# Nanobody designs against a Clostridium perfringens nucleotidyltransferase domain-containing protein

Target sequence: MPFIINDFSVEKVKSFILKDIEYKQKKEQYNLELWMFGSALNKKNPNDIDILLLYPIETKDIKGIYEFKQYFKSNMEKYFNIDVDILLLSYEEENEINFKVKENCIFLF

Starting nanobody, numbered sequentially along the chain: QVQLVESGGGLVQAEGSLRLSCLVSGDTFSLAVIGWYRQAPGKQREFVARIFLGGSTDYADSVRGRFTISKDNSKKTLYLQMGSLQPEDTAVYYCRLYASPGYWGQGTQVTVSS

The two are predicted to dock like this:
Amino acid sequence: MPFIINDFSVEKVKSFILKDIEYKQKKEQYNLELWMFGSALNKKNPNDIDILLLYPIETKDIKGIYEFKQYFKSNMEKYFNIDVDILLLSYEEENEINFKVKENCIFLF
Amino acid sequence: QVQLVESGGGLVQAEGSLRLSCLVSGDTFSLAVIGWYRQAPGKQREFVARIFLGGSTDYADSVRGRFTISKDNSKKTLYLQMGSLQPEDTAVYYCRLYASPGYWGQGTQVTVSS
């Protein structure tokens, strides 16, 4: 049975990310990871999508990562018509606080 | 950009109490994990407590049961209620916001006299 065109799912977010050539290029360039958390993990019609974006602390071009964050936020908001909040942490900060476990994050890309 | 300003430090006698505050300016307070660290003279900075978006908390073993971390999202303020203070708690206390790059306050001095 086909899904209703407007139903939200984590799988639709994964598909969106895989289609975006800009993200694939930036992920390789900056060694990024994306994770999803919050209420949107289990809702058909969430009010927002919460994203954790991870990067290596030794990155020399942090400005490029901030620019990508804004690009990804804007494109996802346009595609899903849902507000997107992105928390940016280094891998080192994540190792210190274990945010992925505390917030039950699901790996996206 | 983001600024963190600690207040509430001072001189207190052993077994006393203090409440520290950290006022956060900027847009990230409600999304970020935020916490307290401290540094005594001649020692490395050490973790004290942190609070997550949903309200869960972590405490260092040395302060568990004596200190309570909390926050008020509407005031963009982080708190540390410190009770049963001991001379070993003497340190500069810093708030930290976990948003990359990490943000630290200037610190507030807590001195516990015996």

Every structure and binding outcome here is computed, and none is measured.

## 1. Position 33

The first design puts serine in place of Val33, a CDR1 residue that rests against the target's Ile97 and Phe99. The model predicts severely impaired binding, so the starting nanobody remains the template, the best design so far. No reliable complex emerges. A small, polar serine probably cannot cover this hydrophobic patch as valine does.

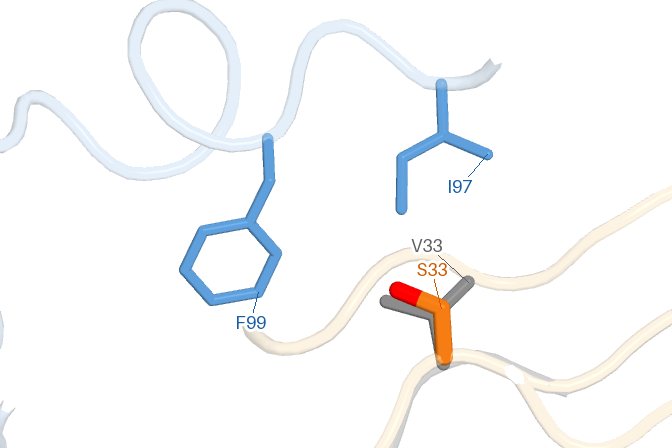
Serine in place of Val33, overlaid on the earlier pose by target Ile97 and Phe99, with the old side chain gray, the new one orange and target residues blue. The close-ups each come from a single predicted structure, whose polar contacts are dashed; a bond that most other predictions lack is treated as absent in the text.

## 2. Position 50

Phenylalanine goes in place of Arg50 in CDR2, which forms a salt bridge with the target's Glu96 and lies against its Ile97. The variant shows greatly reduced predicted binding and is dropped. Its placement on the target is uncertain. A phenyl ring could suit the isoleucine, but it likely leaves the glutamate short of a charged partner.

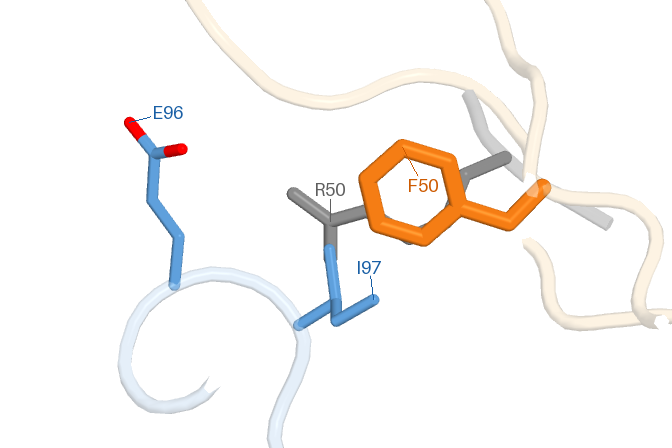
Phenylalanine in place of Arg50, with target Glu96 and Ile97.

## 3. Positions 31 and 52

This design has tyrosine in place of Leu31 (CDR1) and proline in place of Phe52 (CDR2). The leucine touches target Phe37, Asp85 and Leu87, and the phenylalanine touches target Phe99 and Lys102. With the template as the baseline, the pair sharply lowers predicted affinity and is discarded. The model finds no convincing pose. Tyrosine may be too bulky, or proline may remove needed packing; either could be responsible.

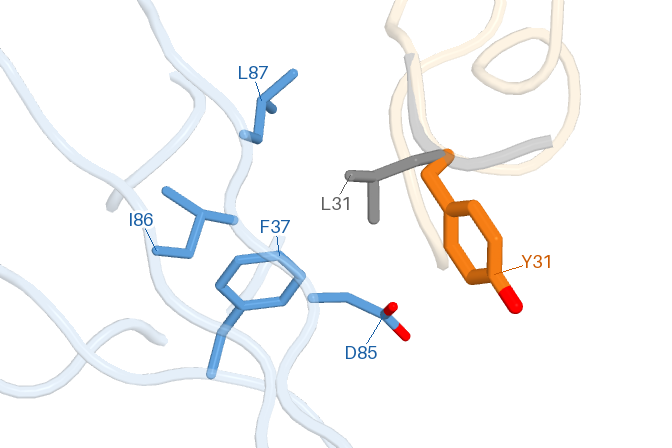
Tyrosine in place of Leu31, overlaid on the earlier pose beside target Phe37, Asp85, Ile86 and Leu87.

## 4. Positions 50 and 98

Lysine goes in place of Arg50, the partner of target Glu96, and leucine in place of Tyr98, a CDR3 residue touching target Ile97. In this model, the nanobody appears much worse at binding, and the template stands. There is no dependable structure to inspect. Lysine keeps the charge but lacks arginine's reach and forked hydrogen-bonding tip, which may matter, though the leucine could also be at fault.

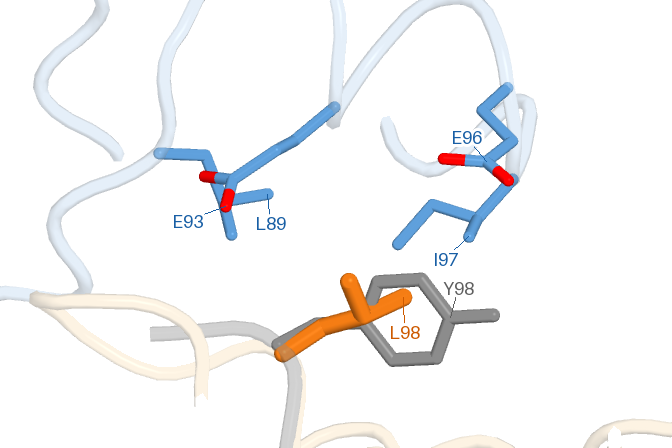
Leucine in place of Tyr98, with target Leu89, Glu93, Glu96 and Ile97.

## 5. Positions 53, 98, 100 and 102

CDR2 takes tyrosine in place of Leu53, which touches target Phe37 and Phe99. CDR3 takes methionine in place of Tyr98, phenylalanine in place of Ser100 and asparagine in place of Gly102. Tyr98 meets target Ile97, and Gly102 grazes target Glu93. Ser100 hydrogen-bonds to the target's Tyr55 and Glu93, makes backbone-mediated bonds with its Tyr66 and Leu88, and touches its Leu89.

According to the structural model, these replacements increase binding, and the design becomes the template.

Phe100 gives up serine's hydrogen bonds and settles among target Tyr55, Ile62, Tyr66 and Leu88. Met98 spans target Glu93 and Ile97, and Asn102 hydrogen-bonds to that glutamate. Tyr53 keeps only target Phe37 as a packing partner, while its backbone and that of Gly54 bond to target Glu103. The binder's Arg96 loses its salt bridge to Glu93, and its Pro101 leaves Tyr66. Filling the hydrophobic pocket at 100 is a plausible gain, but no replacement can be credited alone.

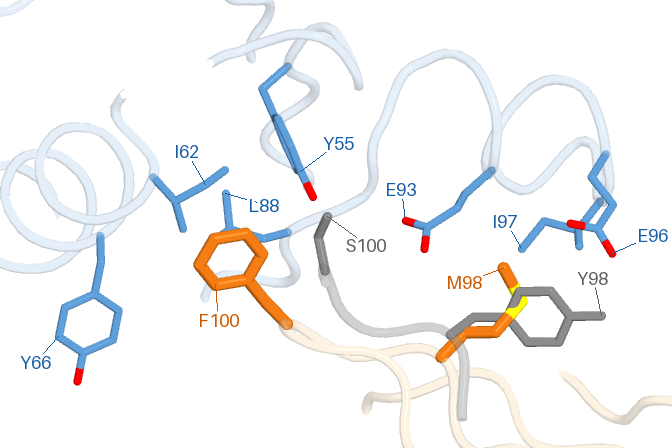
Phenylalanine in place of Ser100 and methionine in place of Tyr98, with target Tyr55, Ile62, Tyr66, Leu88, Glu93 and Ile97.

## 6. Positions 54 and 56

CDR2 receives histidine in place of Gly54, whose backbone bonds to target Glu103, and threonine in place of Ser56, which only brushes target Lys102. The model's output is impaired binding, so neither is kept. His54 touches the target's Phe37, Gly38 and Glu103 and hydrogen-bonds to its Asp50, while Thr56 stays peripheral. The backbone bond at 54 disappears, however, and the binder's Leu31 slips off target Leu87. The new contacts apparently fail to repay those losses.

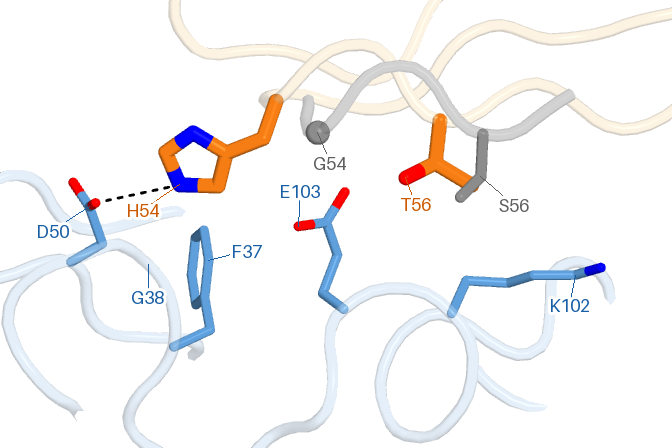
Histidine in place of Gly54 and threonine in place of Ser56, with target Phe37, Asp50, Lys102 and Glu103.

## 7. Positions 58 and 102

This design has lysine in place of Asp58, which forms a salt bridge from CDR2 to target Lys102, and histidine in place of the binder's Asn102, which bonds to target Glu93. Predicted binding is greatly reduced, and the template is unchanged. The model cannot place the variant with confidence. Setting one lysine opposite another likely turns attraction into repulsion, although the histidine may contribute.

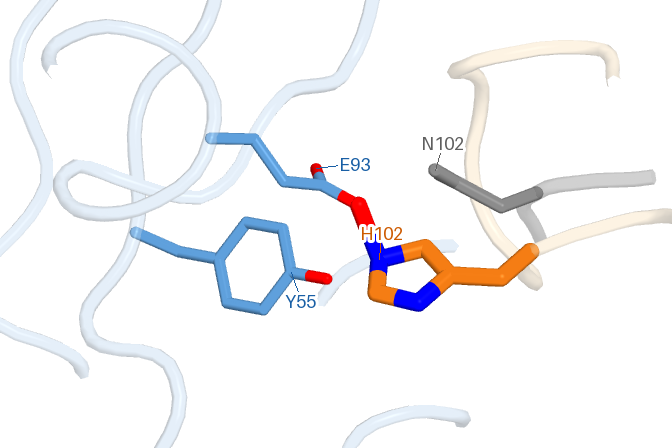
Histidine in place of Asn102, with target Tyr55 and Glu93.

## 8. Position 102

Serine goes in place of Asn102, the CDR3 hydrogen-bond partner of target Glu93. This keeps predicted affinity at about the template's baseline, and asparagine stays. Serine makes an equivalent bond, and the binder's Phe100 picks up target Ile65. Either small hydrogen-bond donor seems adequate here.

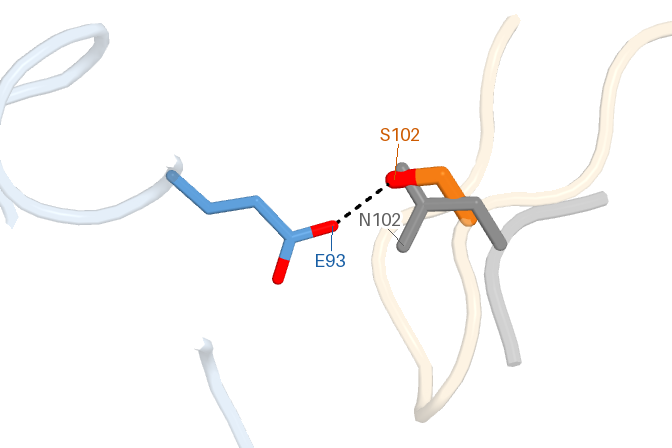
Serine in place of Asn102, with target Glu93.

## 9. Position 100

Isoleucine goes in place of Phe100, which sits among target Tyr55, Ile62, Tyr66 and Leu88. In this model, the binder appears worse at binding, so phenylalanine is retained. Isoleucine still meets Tyr55 and Leu88 but misses Ile62 and Tyr66, suggesting that it is too short to span the pocket. CDR1 also shifts: Leu31 loses target Phe37, Asp85 and Leu87, while the binder's Phe29 moves onto target Phe37, Asp85 and Ile86.

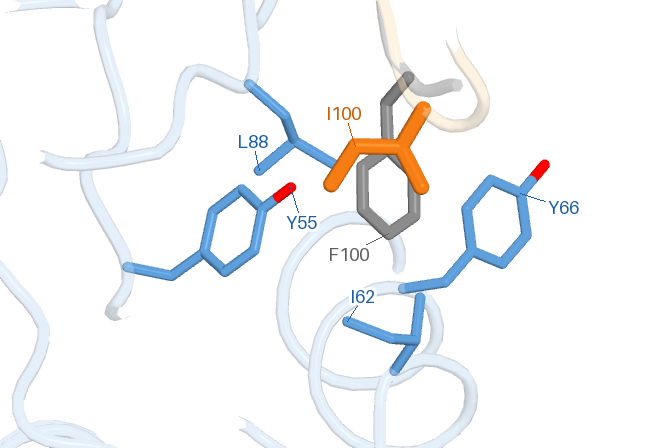
Isoleucine in place of Phe100, with target Tyr55, Ile62, Tyr66 and Leu88.

## 10. Positions 50 and 100

Tyrosine in place of Arg50, which pairs with target Glu96, comes with leucine in place of Phe100, which occupies the pocket by target Ile62 and Tyr66. According to the structural model, binding decreases steeply, and both are dropped. No trustworthy pose results. Both may hurt, since removing the charge at 50 and the ring at 100 has each fared poorly alone.

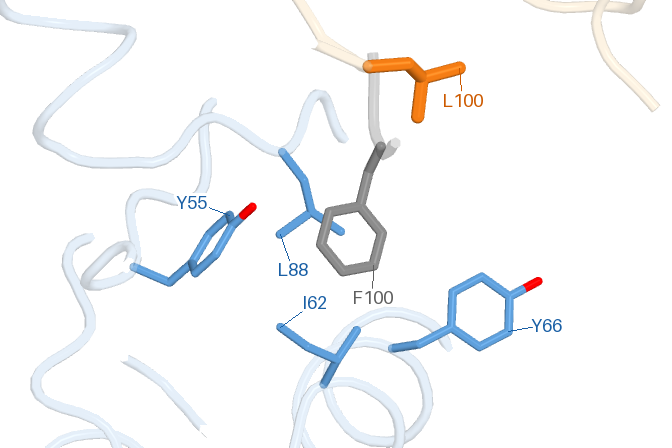
Leucine in place of Phe100, overlaid on the earlier pose among target Tyr55, Ile62, Tyr66 and Leu88.

## 11. Position 53

Proline goes in place of Tyr53, which lies against target Phe37 and bonds through its backbone to target Glu103. The model predicts improved binding, making this the new template. Proline has no backbone NH to donate, but it nestles against Phe37, Phe99 and Glu103 of the target. Its compact ring probably fits well between the aromatic residues and may also stiffen the CDR2 turn.

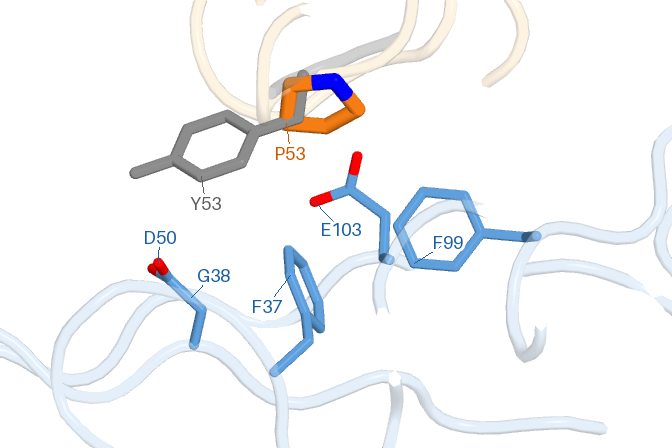
Proline in place of Tyr53, with target Phe37, Phe99 and Glu103.

## 12. Positions 31 and 100

This design has isoleucine in place of Leu31 and tyrosine in place of Phe100. In the current template, Leu31 touches target Phe37, Asp50, Asp85, Ile86 and Leu87, and Phe100 touches target Tyr55, Ile62 and Leu88. The variant shows improved predicted binding, and both replacements carry forward.

Ile31 narrows its footprint to the target strand from Asp85 to Leu87. Tyr100 lies against target Ile62, Tyr66 and Leu88 and forms a main-chain hydrogen bond with Leu88. That bond may help anchor CDR3, but the two contributions cannot be separated.

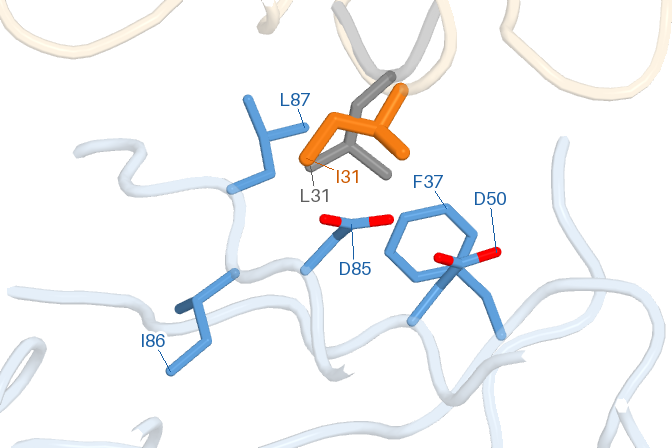
Isoleucine in place of Leu31, with target Phe37, Asp50, Asp85, Ile86 and Leu87.

## 13. Positions 50, 52, 99 and 100

CDR2 takes lysine in place of Arg50, the partner of target Glu96, and valine in place of Phe52, which covers target Ile97, Phe99 and Lys102. CDR3 takes proline in place of Ala99, which skims target Leu87 to Leu89 and Glu93, and methionine in place of Tyr100, which meets target Ile62, Tyr66 and Leu88. Predicted affinity falls far below baseline, and the template stays. The complex is too uncertain to interpret, though losing both aromatic rings and the arginine may simply remove too much.

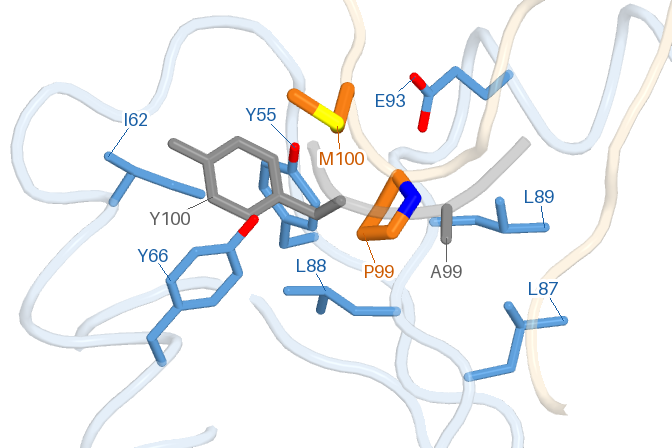
Proline in place of Ala99 and methionine in place of Tyr100, with target Ile62, Tyr66, Leu87, Leu88 and Glu93.

## 14. Positions 52 and 99

Tyrosine goes in place of Phe52, which covers target Ile97, Phe99 and Lys102, and phenylalanine in place of Ala99, which makes only glancing contact around target Leu88. In this model, the nanobody appears much worse at binding, and the design is set aside. Yet Tyr52 keeps its packing and adds a hydrogen bond to the backbone of target Ile97. The binder's new Phe99 hardly engages the target, and its Tyr100 gains target Tyr55. These contacts do not explain the drop.

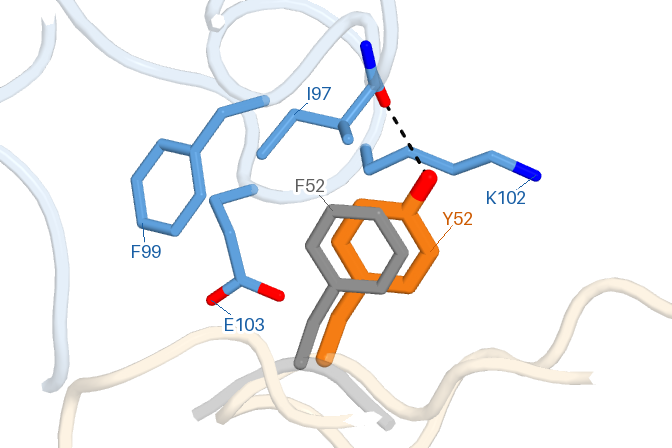
Tyrosine in place of Phe52, with target Ile97, Phe99, Lys102 and Glu103.

## 15. Positions 54 and 98

Glutamate goes in place of Gly54, whose backbone bonds to target Glu103, and asparagine in place of Met98, which lies along target Glu93 and Ile97. According to the structural model, binding decreases markedly, so neither is adopted. No credible pose is found. The glutamate could be repelled by target Glu103 and Asp50, and the short, polar asparagine is probably a poor partner for Ile97.

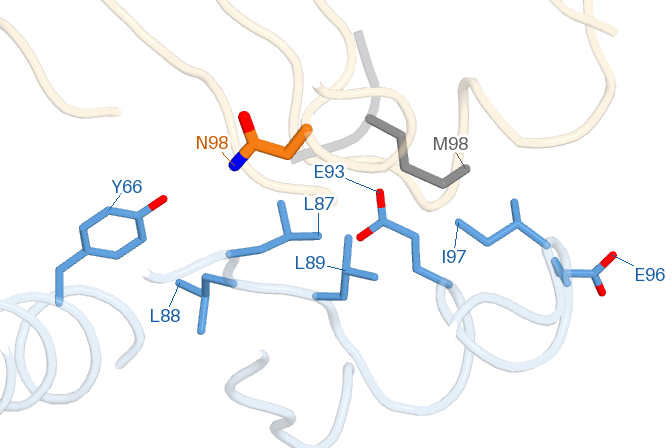
Asparagine in place of Met98, with target Glu93, Glu96 and Ile97.

## 16. Positions 31 and 53

This design has valine in place of Ile31, which rests on target Asp85, Ile86 and Leu87, and threonine in place of Pro53, which meets target Phe37, Phe99 and Glu103. The model's output is strongly impaired binding, and the template holds. Val31 trades target Ile86 for Phe37. Thr53 keeps Phe37 and bonds to Glu103 through its backbone, but loses Phe99. Giving up proline may be the main cost, though this pair cannot establish that.

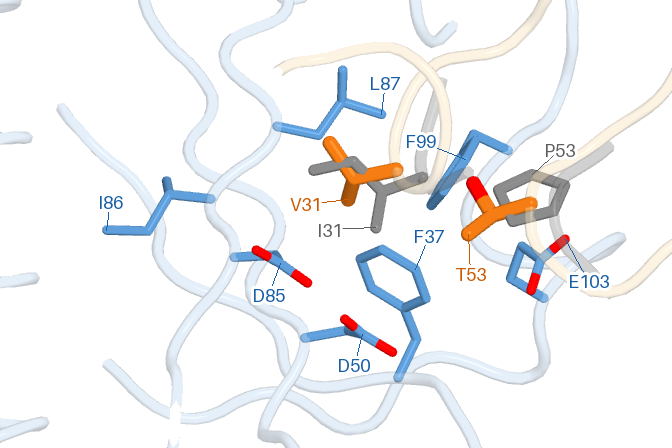
Valine in place of Ile31 and threonine in place of Pro53, with target Phe37, Asp85, Ile86, Leu87, Phe99 and Glu103.

## 17. Position 53

Leucine in place of Pro53 restores the starting residue at the site by target Phe37, Phe99 and Glu103. The variant shows much weaker predicted binding, so proline stays. Leucine touches Phe37 and makes the backbone bond to Glu103, but misses Phe99, which it reaches in the starting nanobody. The binder's Arg96 also loses its salt bridge with target Glu96, suggesting that the disturbance spreads beyond CDR2.

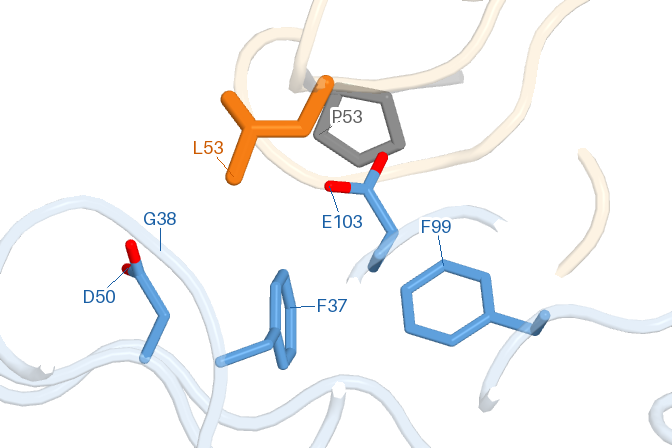
Leucine in place of Pro53, with target Phe37, Phe99 and Glu103.

## 18. Position 53

Tyrosine goes in place of Pro53, again at the contact with target Phe37, Phe99 and Glu103. With the template as the baseline, this lowers predicted affinity and is not kept. Tyrosine lies against Phe37 and Glu103, hydrogen-bonds to target Asp50 and makes the backbone bond to Glu103, but does not meet Phe99. As in design 11, proline's fit and rigidity seem to outweigh extra hydrogen bonds.

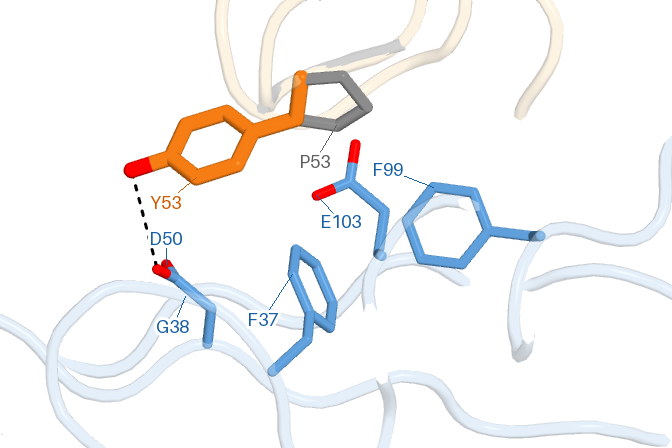
Tyrosine in place of Pro53, with target Phe37, Asp50, Phe99 and Glu103.

## 19. Positions 31, 32, 98 and 100

CDR1 takes leucine in place of Ile31, which rests on target Asp85 to Leu87, and serine in place of Ala32, which grazes Leu87. CDR3 takes isoleucine in place of Met98, which touches target Glu93 and Ile97, and aspartate in place of Tyr100, which meets target Ile62, Tyr66 and Leu88. In this model, the nanobody appears worse at binding, leaving the template unchanged.

Leu31 adds target Phe37 and Asp50, Ser32 remains marginal, and Ile98 loses target Glu93. Asp100 keeps the main-chain bond to target Leu88 and hydrogen-bonds to target Tyr55, but leaves Ile62 and Tyr66 uncovered. That lost packing is a plausible cause, though it is not isolated.

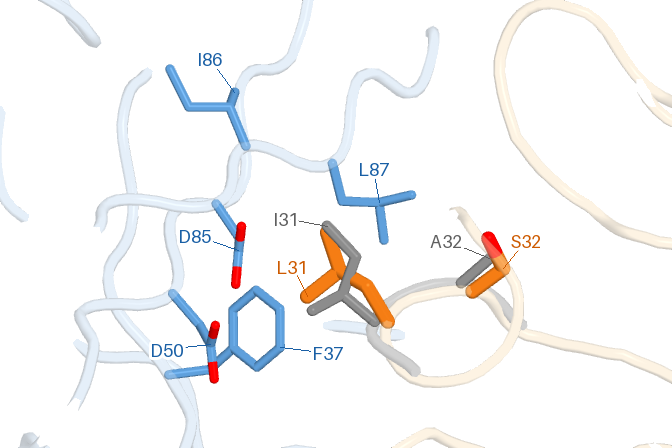
Leucine in place of Ile31 and serine in place of Ala32, with target Phe37, Asp50, Asp85, Ile86 and Leu87.

## The resulting nanobody

Design 12 is the best overall, with a confidently modelled interface and far better predicted binding than the start. It differs from the starting nanobody at Ile31, Pro53, Met98, Tyr100 and Asn102.

Final sequence: QVQLVESGGGLVQAEGSLRLSCLVSGDTFSIAVIGWYRQAPGKQREFVARIFPGGSTDYADSVRGRFTISKDNSKKTLYLQMGSLQPEDTAVYYCRLMAYPNYWGQGTQVTVSS

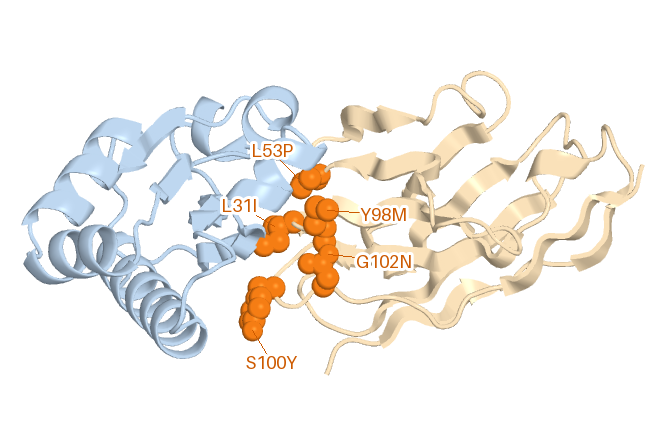
The whole final complex, with the target pale blue, the binder pale orange and the side chains that differ from the start as orange spheres.

## What the target wants from a binder

The predictions favor hydrophobic cover for the target's Ile97 and Phe99, supplied by the binder's Val33, Phe52 and Met98. They favor proline at binder position 53, between target Phe37 and Phe99, followed by glycine bonding through its backbone to target Glu103. An aromatic ring at binder position 100 suits the pocket around target Ile62, Tyr66 and Leu88, while Ile31 lies along the target strand from Asp85 to Leu87.

Complementary charges surround this packing: binder Arg50 and Arg96 face target Glu96, and binder Asp58 faces target Lys102. Asparagine or serine at binder position 102 serves target Glu93.

The predictions argue against serine at 33, replacing Arg50, exchanging Pro53 for leucine or tyrosine, and losing the ring at 100. On evidence from combined replacements only, they also disfavor a side chain at 54 and a positive charge at 58. Extra hydrogen bonds alone are a poor guide, since several designs gain them and still lose predicted affinity.